# Nanobody substitutions against a Chitinimonas YacL family protein

Target, a YacL family protein from Chitinimonas: MTRPSYQFELDETGQPHASLAGEIDQVADFLNTDVRRSSERCEEILSAIADIQQGTTPAWSCTGNLYELCLSTQGAAIANVYDETLAPAELTLAELATLVRDWHSLLAS

Starting nanobody, numbered sequentially like the target: QVQLQESGGGLVQAGGSLRLSCAASGSSFYVIRMGWYRQAPGKEREFVATIGRDGSILYADSVKGRFTISRDNAKNTVYLQMNSLKPEDTAVYYCAVRVLLLTGRLPLEPYWGQGTQVTVSS

The predicted pose of the binder on its target:
């Protein structure tokens, strides 16, 4: 609860949508464009977080449509792959895990 | 600390080829993504190509089919093979390298090279 809560909902076509206070920041945009409806991607991210927290790997990354998600022992970064001059969005691993679990649950509803 | 060494620029006639390289050296880092940007006089810096450790490759539409990006992970080196060069490809080319530091910190900005001039004459 140290960060404002994201709003997750299904639109009229059944597509999931994330926003924060009525806006789409980079984290919401990552969920909307790179994760979308992929339960497999959610599971992959959660598994990578667990591996880092358990010390099995020091880092993990994947590239989606617009963003690269980078994970390390110090947290997560979401960086625009087309423009390296844009500052990445940063989260803790715990914050990212919560968001991805909640998104994953939305997809199952 | 990361140092970048760019090479391969120069003057070439239209239709010609050049190969750029950018080697990342130093200690205490793990390369995540390497890419190329370019800036012509009076214009904004623009994306050219990028390659991630996960194998992802992206190109700007203006260079697709003519430019090829590749990397040598053992050398932490990215290459840009530029074929069928046109006068509008004239620019300073910059490599950009995003790393994970051994401290686990993710840098807010990538490391940028100092740039190498590519000039394509007609």

All structures and effects on binding described here were computed, and none was measured.

## CDR3 and its neighbors along the target's strands

The first mutant, Y30→A + G104→T + L106→M, was predicted to destabilize the complex severely. In the parent sequence, Y30 grazed target A59, the G104 backbone hydrogen-bonded to target S72, and L106 lay against target C70, A76 and A77. The mutant could not be placed reliably, leaving the responsible substitution unknown.

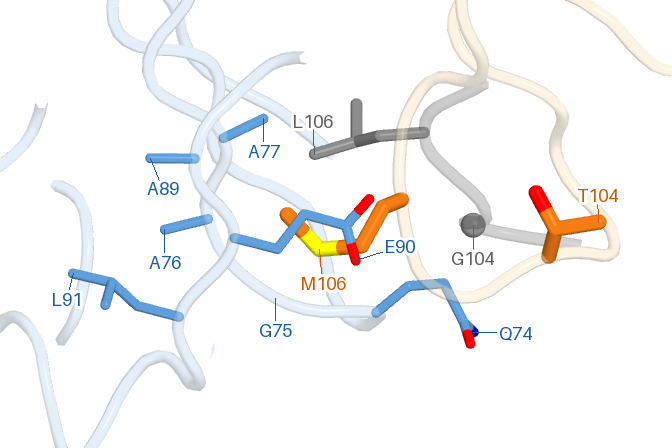
L106→M and G104→T near target Q74–A77 and E90, with old side chains in gray, new ones in orange and target residues in blue. Only one of the repeated predictions is pictured each time, with dashes for its possible hydrogen bonds; a bond that most other predictions lack is treated as absent in the text.

R98→G + L100→M + L108→I also came out far behind in the prediction. Glycine removed R98's salt bridge to target E84, while the two leucines had rested on the target, L100 on A59 and S72 and L108 on E90. No dependable binding mode emerged.

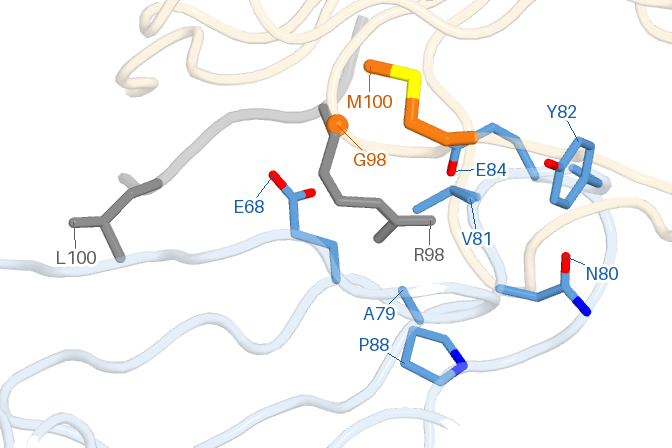
L100→M and R98→G, overlaid on the parent's pose, with target E68, A79–Y82 and E84.

I32→V + R53→H + P110→E was computed to be favorable and became the parent sequence. Where I32 had touched target C70, the smaller valine reached E68 as well. H53 brushed target S61, whereas arginine had made no lasting contact, and E110 put a like charge beside target E84, where proline had packed.

The nanobody shifted, losing its contacts from F47 to target Y82, G104 to S72 and L106 to C70. In exchange, Y30 settled against target A59 and W60 and hydrogen-bonded to the S61 backbone. This new seating may explain the gain, though no single substitution can be credited.

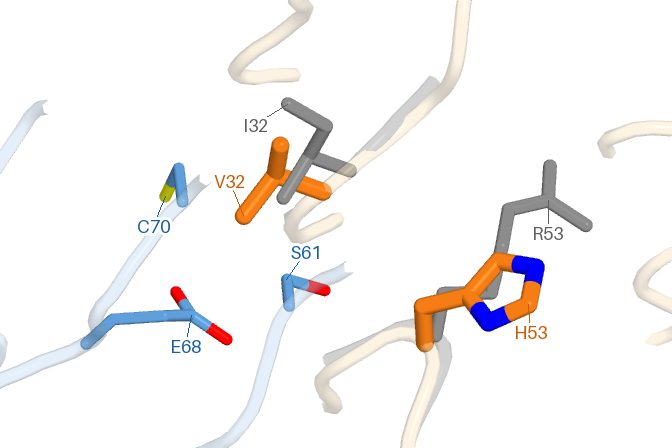
I32→V and R53→H beside target S61, E68 and C70.

P107→E alone was predicted to stabilize the complex further and was carried forward. Proline had leaned on target E90, but glutamate found no stable partner. Target A77 switched its contact from binder L108 to L106, and binder D54 lost a hydrogen bond to target T63. Removing proline may have let CDR3 relax, since the contacts offer no clear explanation.

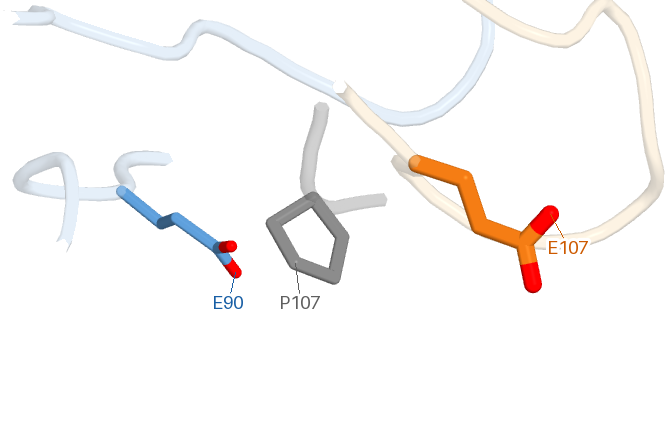
P107→E near target E90.

## The target surface around S61, T63 and C70

D54→E + T103→D + E110→T came out behind in the prediction. E54 kept the aspartate's contacts with target C62 and the T63 backbone, while D103 lost threonine's faint touch on target Q74. T110 replaced the like-charge pairing with target E84 by a hydrogen bond. Binder L100 also moved from target C70 to S72, which may have offset that apparent benefit.

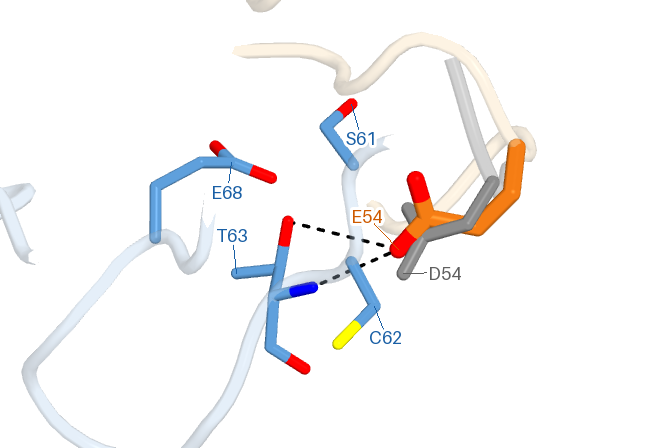
D54→E beside target S61, C62, T63 and E68.

The single substitution V32→L was computed to be strongly unfavorable. Valine had nestled among target S61, E68 and C70, whereas leucine left E68 and extended to A59 and W60. The nanobody moved, and Y30 lost its contact with target W60 and its hydrogen bonds to S61. New framework contacts with target V81 and Y82 did not compensate. Leucine's longer, differently branched shape probably displaced Y30.

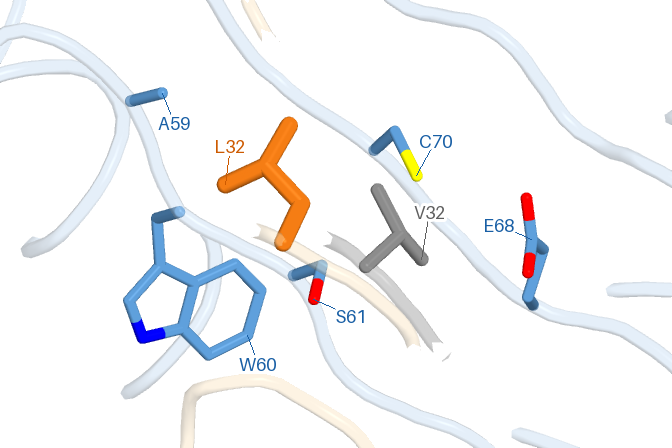
V32→L among target A59, W60, S61, E68 and C70.

L58→E + R98→Y + L100→E was predicted to destabilize the complex greatly and gave no trustworthy pose. L58 had lain on target Y82 and L100 on target C70, while R98 by now only skimmed the surface. Putting charges at two hydrophobic contacts, on an already acidic face, was a plausible cause.

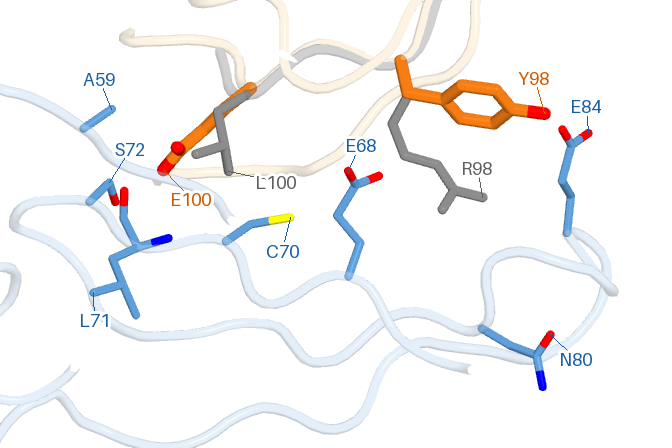
L100→E and R98→Y, overlaid on the parent's pose, near target E68, C70, S72 and E84.

L100→P fell far behind in the prediction on its own, with no well-defined complex. Proline lacks the reach that leucine used to cover target C70, and it also constrains the backbone. Either effect could have disrupted CDR3.

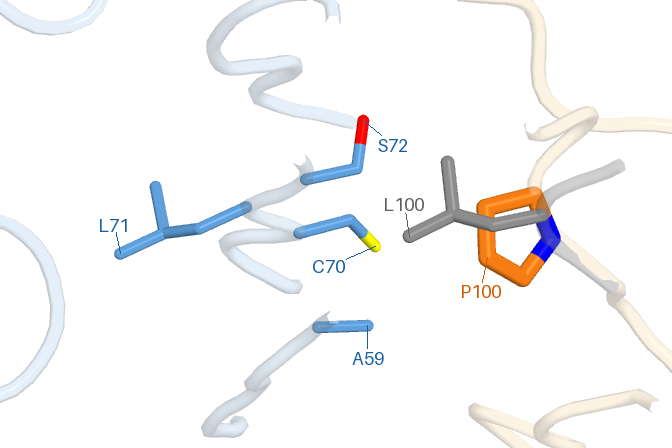
L100→P near target A59, C70, L71 and S72.

For Y30→V + R33→Y + D54→L, the computed effect was strongly unfavorable, and the binding mode was uncertain. All three original residues had hydrogen-bonded to the target, Y30 to S61 and both R33 and D54 to T63. R33 had also formed a salt bridge with target E68. The replacements could presumably preserve little of this polar network.

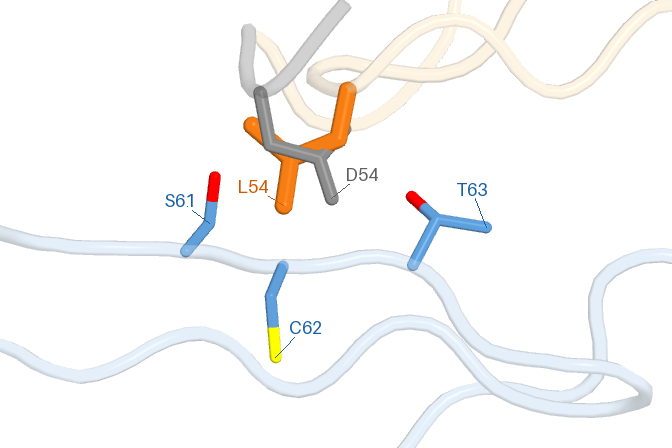
D54→L beside target S61, C62 and T63.

## The loops at P58 and Y82 and the T63 strand

S56→D + L58→I + V99→A came out ahead in the prediction and became the parent sequence. D56 stayed against target T63 without serine's hydrogen bond, while binder D54 regained its own bond to T63 and packed against it. I58 preserved the hydrophobic contact with target Y82, and position 99 had no persistent contact before or after. Better placement of D54 may have helped, but the substitutions were not tested separately.

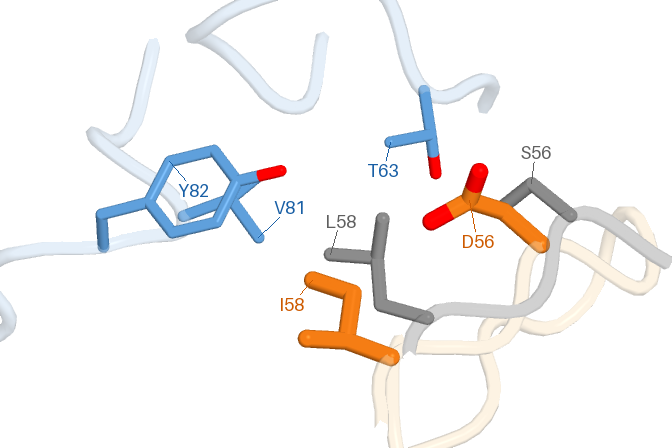
L58→I and S56→D with target T63, V81 and Y82.

H53→N + L102→Y + E110→K was computed to be unfavorable. N53 grazed target S61 as histidine had, and Y102 took over leucine's contact with target P58. K110 turned a marginal contact with target E84 into a salt bridge, while binder Y30 stopped packing on target S61. As with T110, an attractive partner for E84 was not enough to improve the mutant.

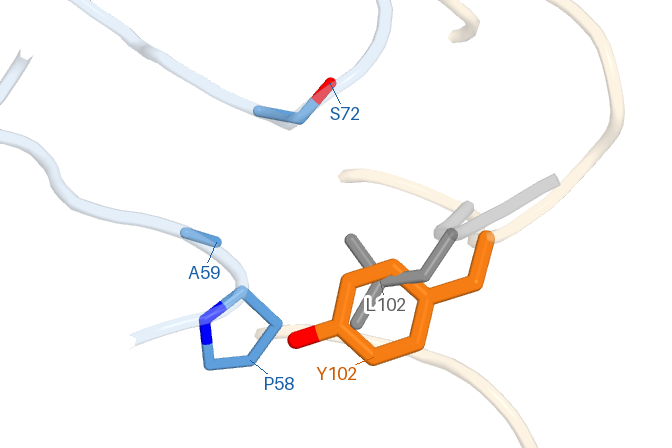
L102→Y near target P58, A59 and S72.

## The Q74–A77 patch and the surrounding face

H53→L + L106→W + L108→W was predicted to destabilize the complex sharply, leaving no reliable pose. H53 had made only light contact with target S61, but L106 had covered target Q74–A77 and E90, and L108 had lain on target C70. Two tryptophans may have been too bulky for these sites.

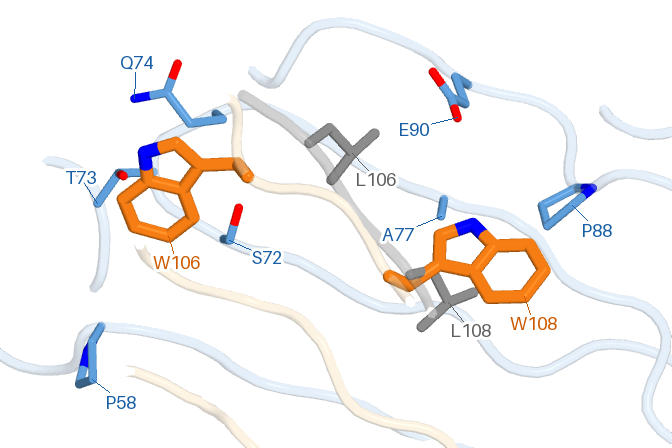
L106→W and L108→W, overlaid on the parent's pose, near target S72, Q74, A77 and E90.

R33→L + D56→Q + L106→H likewise finished far behind in the prediction and could not be positioned with confidence. Leucine could not reproduce R33's bonds to target T63 and E68, and histidine brought a polar ring to L106's largely nonpolar patch. The effect of replacing D56, which had rested on target T63, could not be separated out.

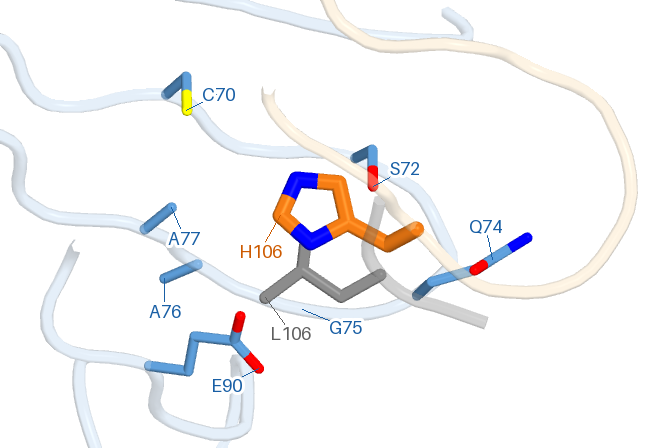
L106→H near target Q74–A77 and E90.

D56→Q + L102→W + L106→S was computed to be highly unfavorable. Q56 still lay against target T63, and W102 added target A59 to the existing P58 contact. S106, however, retained none of leucine's contacts. Binder I58 picked up target V81 and binder L108 picked up A77, so the lost packing at 106 was the likeliest cause.

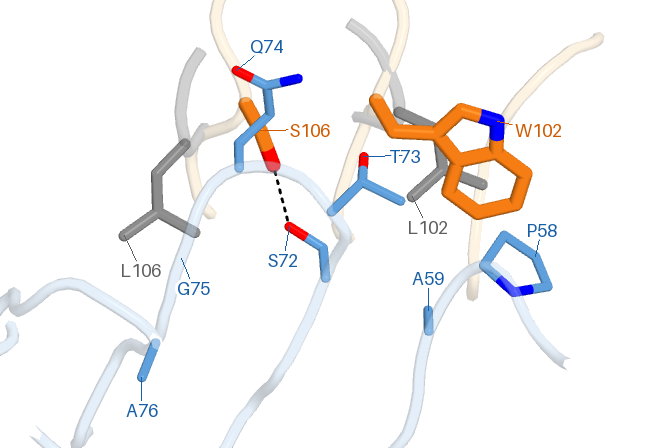
L106→S and L102→W with target P58, A59 and S72–A76.

V32→A + I58→W + G104→I came out behind in the prediction. Alanine scarcely reached target S61, E68 and C70, where valine had fitted closely, and W58 lost isoleucine's contact with target Y82. I104, like glycine, only brushed target Q74. Binder D54 also stopped packing on target T63, so looser packing at several sites probably contributed.

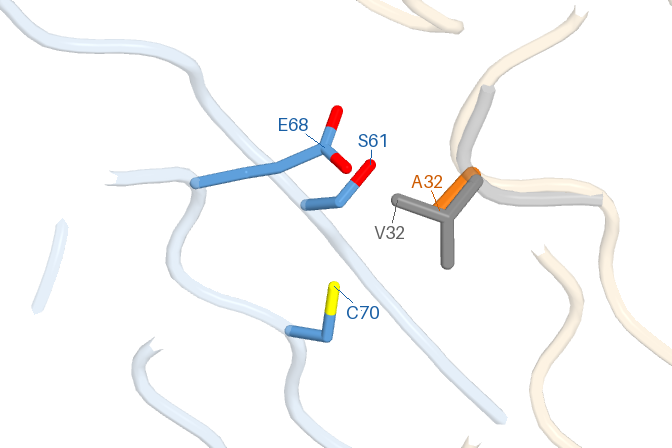
V32→A beside target S61, E68 and C70.

A large destabilization was predicted for R33→E + L106→K + L108→F, which had no dependable pose. The substitutions reversed the charge facing target E68, introduced a charge at the Q74–A77 patch and enlarged the side chain on target C70. Any of these could have been costly.

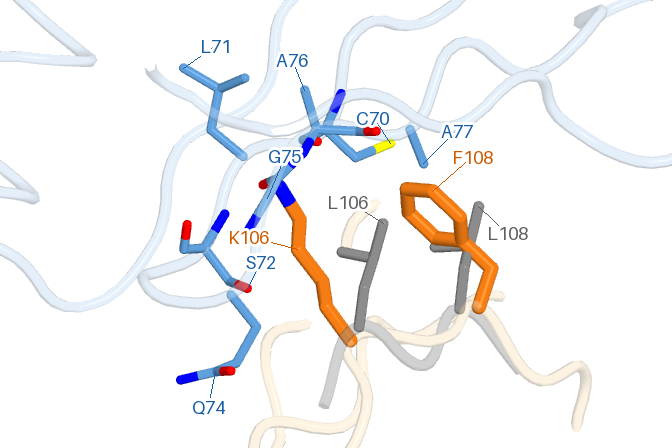
L106→K and L108→F, overlaid on the parent's pose, near target C70, S72 and Q74–A77.

I58→W + L100→T + L106→W came out far behind in the prediction, with its placement unresolved. It exchanged the aliphatic side chains on target Y82, C70 and Q74–A77 for two large rings and a short polar residue, probably a poorer fit.

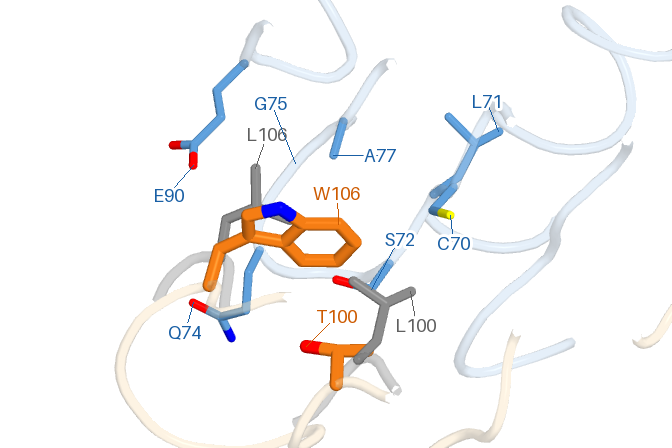
L106→W and L100→T near target C70, S72, Q74, A77 and E90.

## The interface as a whole

The best design carried I32→V + R53→H + S56→D + L58→I + V99→A + P107→E + P110→E. It came out far ahead of the starting nanobody in the prediction, with a confidently modelled interface.

Its sequence: QVQLQESGGGLVQAGGSLRLSCAASGSSFYVVRMGWYRQAPGKEREFVATIGHDGDIIYADSVKGRFTISRDNAKNTVYLQMNSLKPEDTAVYYCAVRALLLTGRLELEEYWGQGTQVTVSS

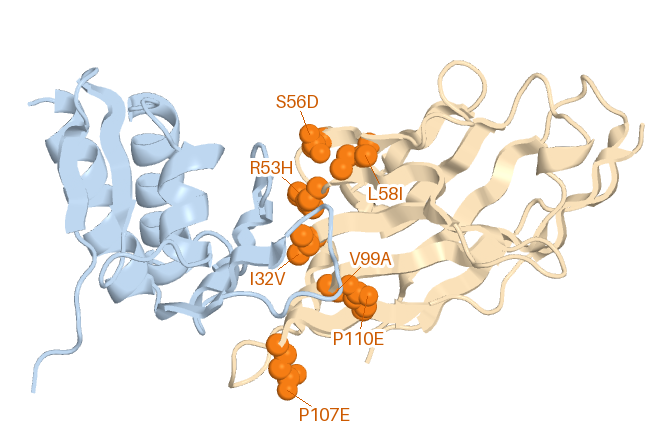
The final complex, with the target in pale blue, the nanobody in pale orange and side chains that differ from the start as orange spheres.

Against this target, the predictions favored a polar network on the S61–T63 strand next to aliphatic packing. Binder Y30 supplied a ring for target A59–S61 and hydrogen bonds to S61. R33 supplied a positive charge for target E68 and, with the short acidic D54, hydrogen bonds to T63, where D56 also rested. Position 32 did best with a compact valine against target S61, E68 and C70.

The predictions also favored binder leucines at 100 and 108 on target C70, at 106 on Q74–A77 and E90, and at 102 on P58, with isoleucine at 58 on Y82. Glutamate was preferred to proline at 107, despite making no lasting contact.

The clearest substitutions to avoid were V32→L and L100→P, each strongly unfavorable by itself in the prediction. Every mutant that replaced R33, L106 or L108 also fell far behind, although always with other substitutions present. Adding a hydrogen bond or salt bridge to target E84 brought no predicted gain in the combinations tried.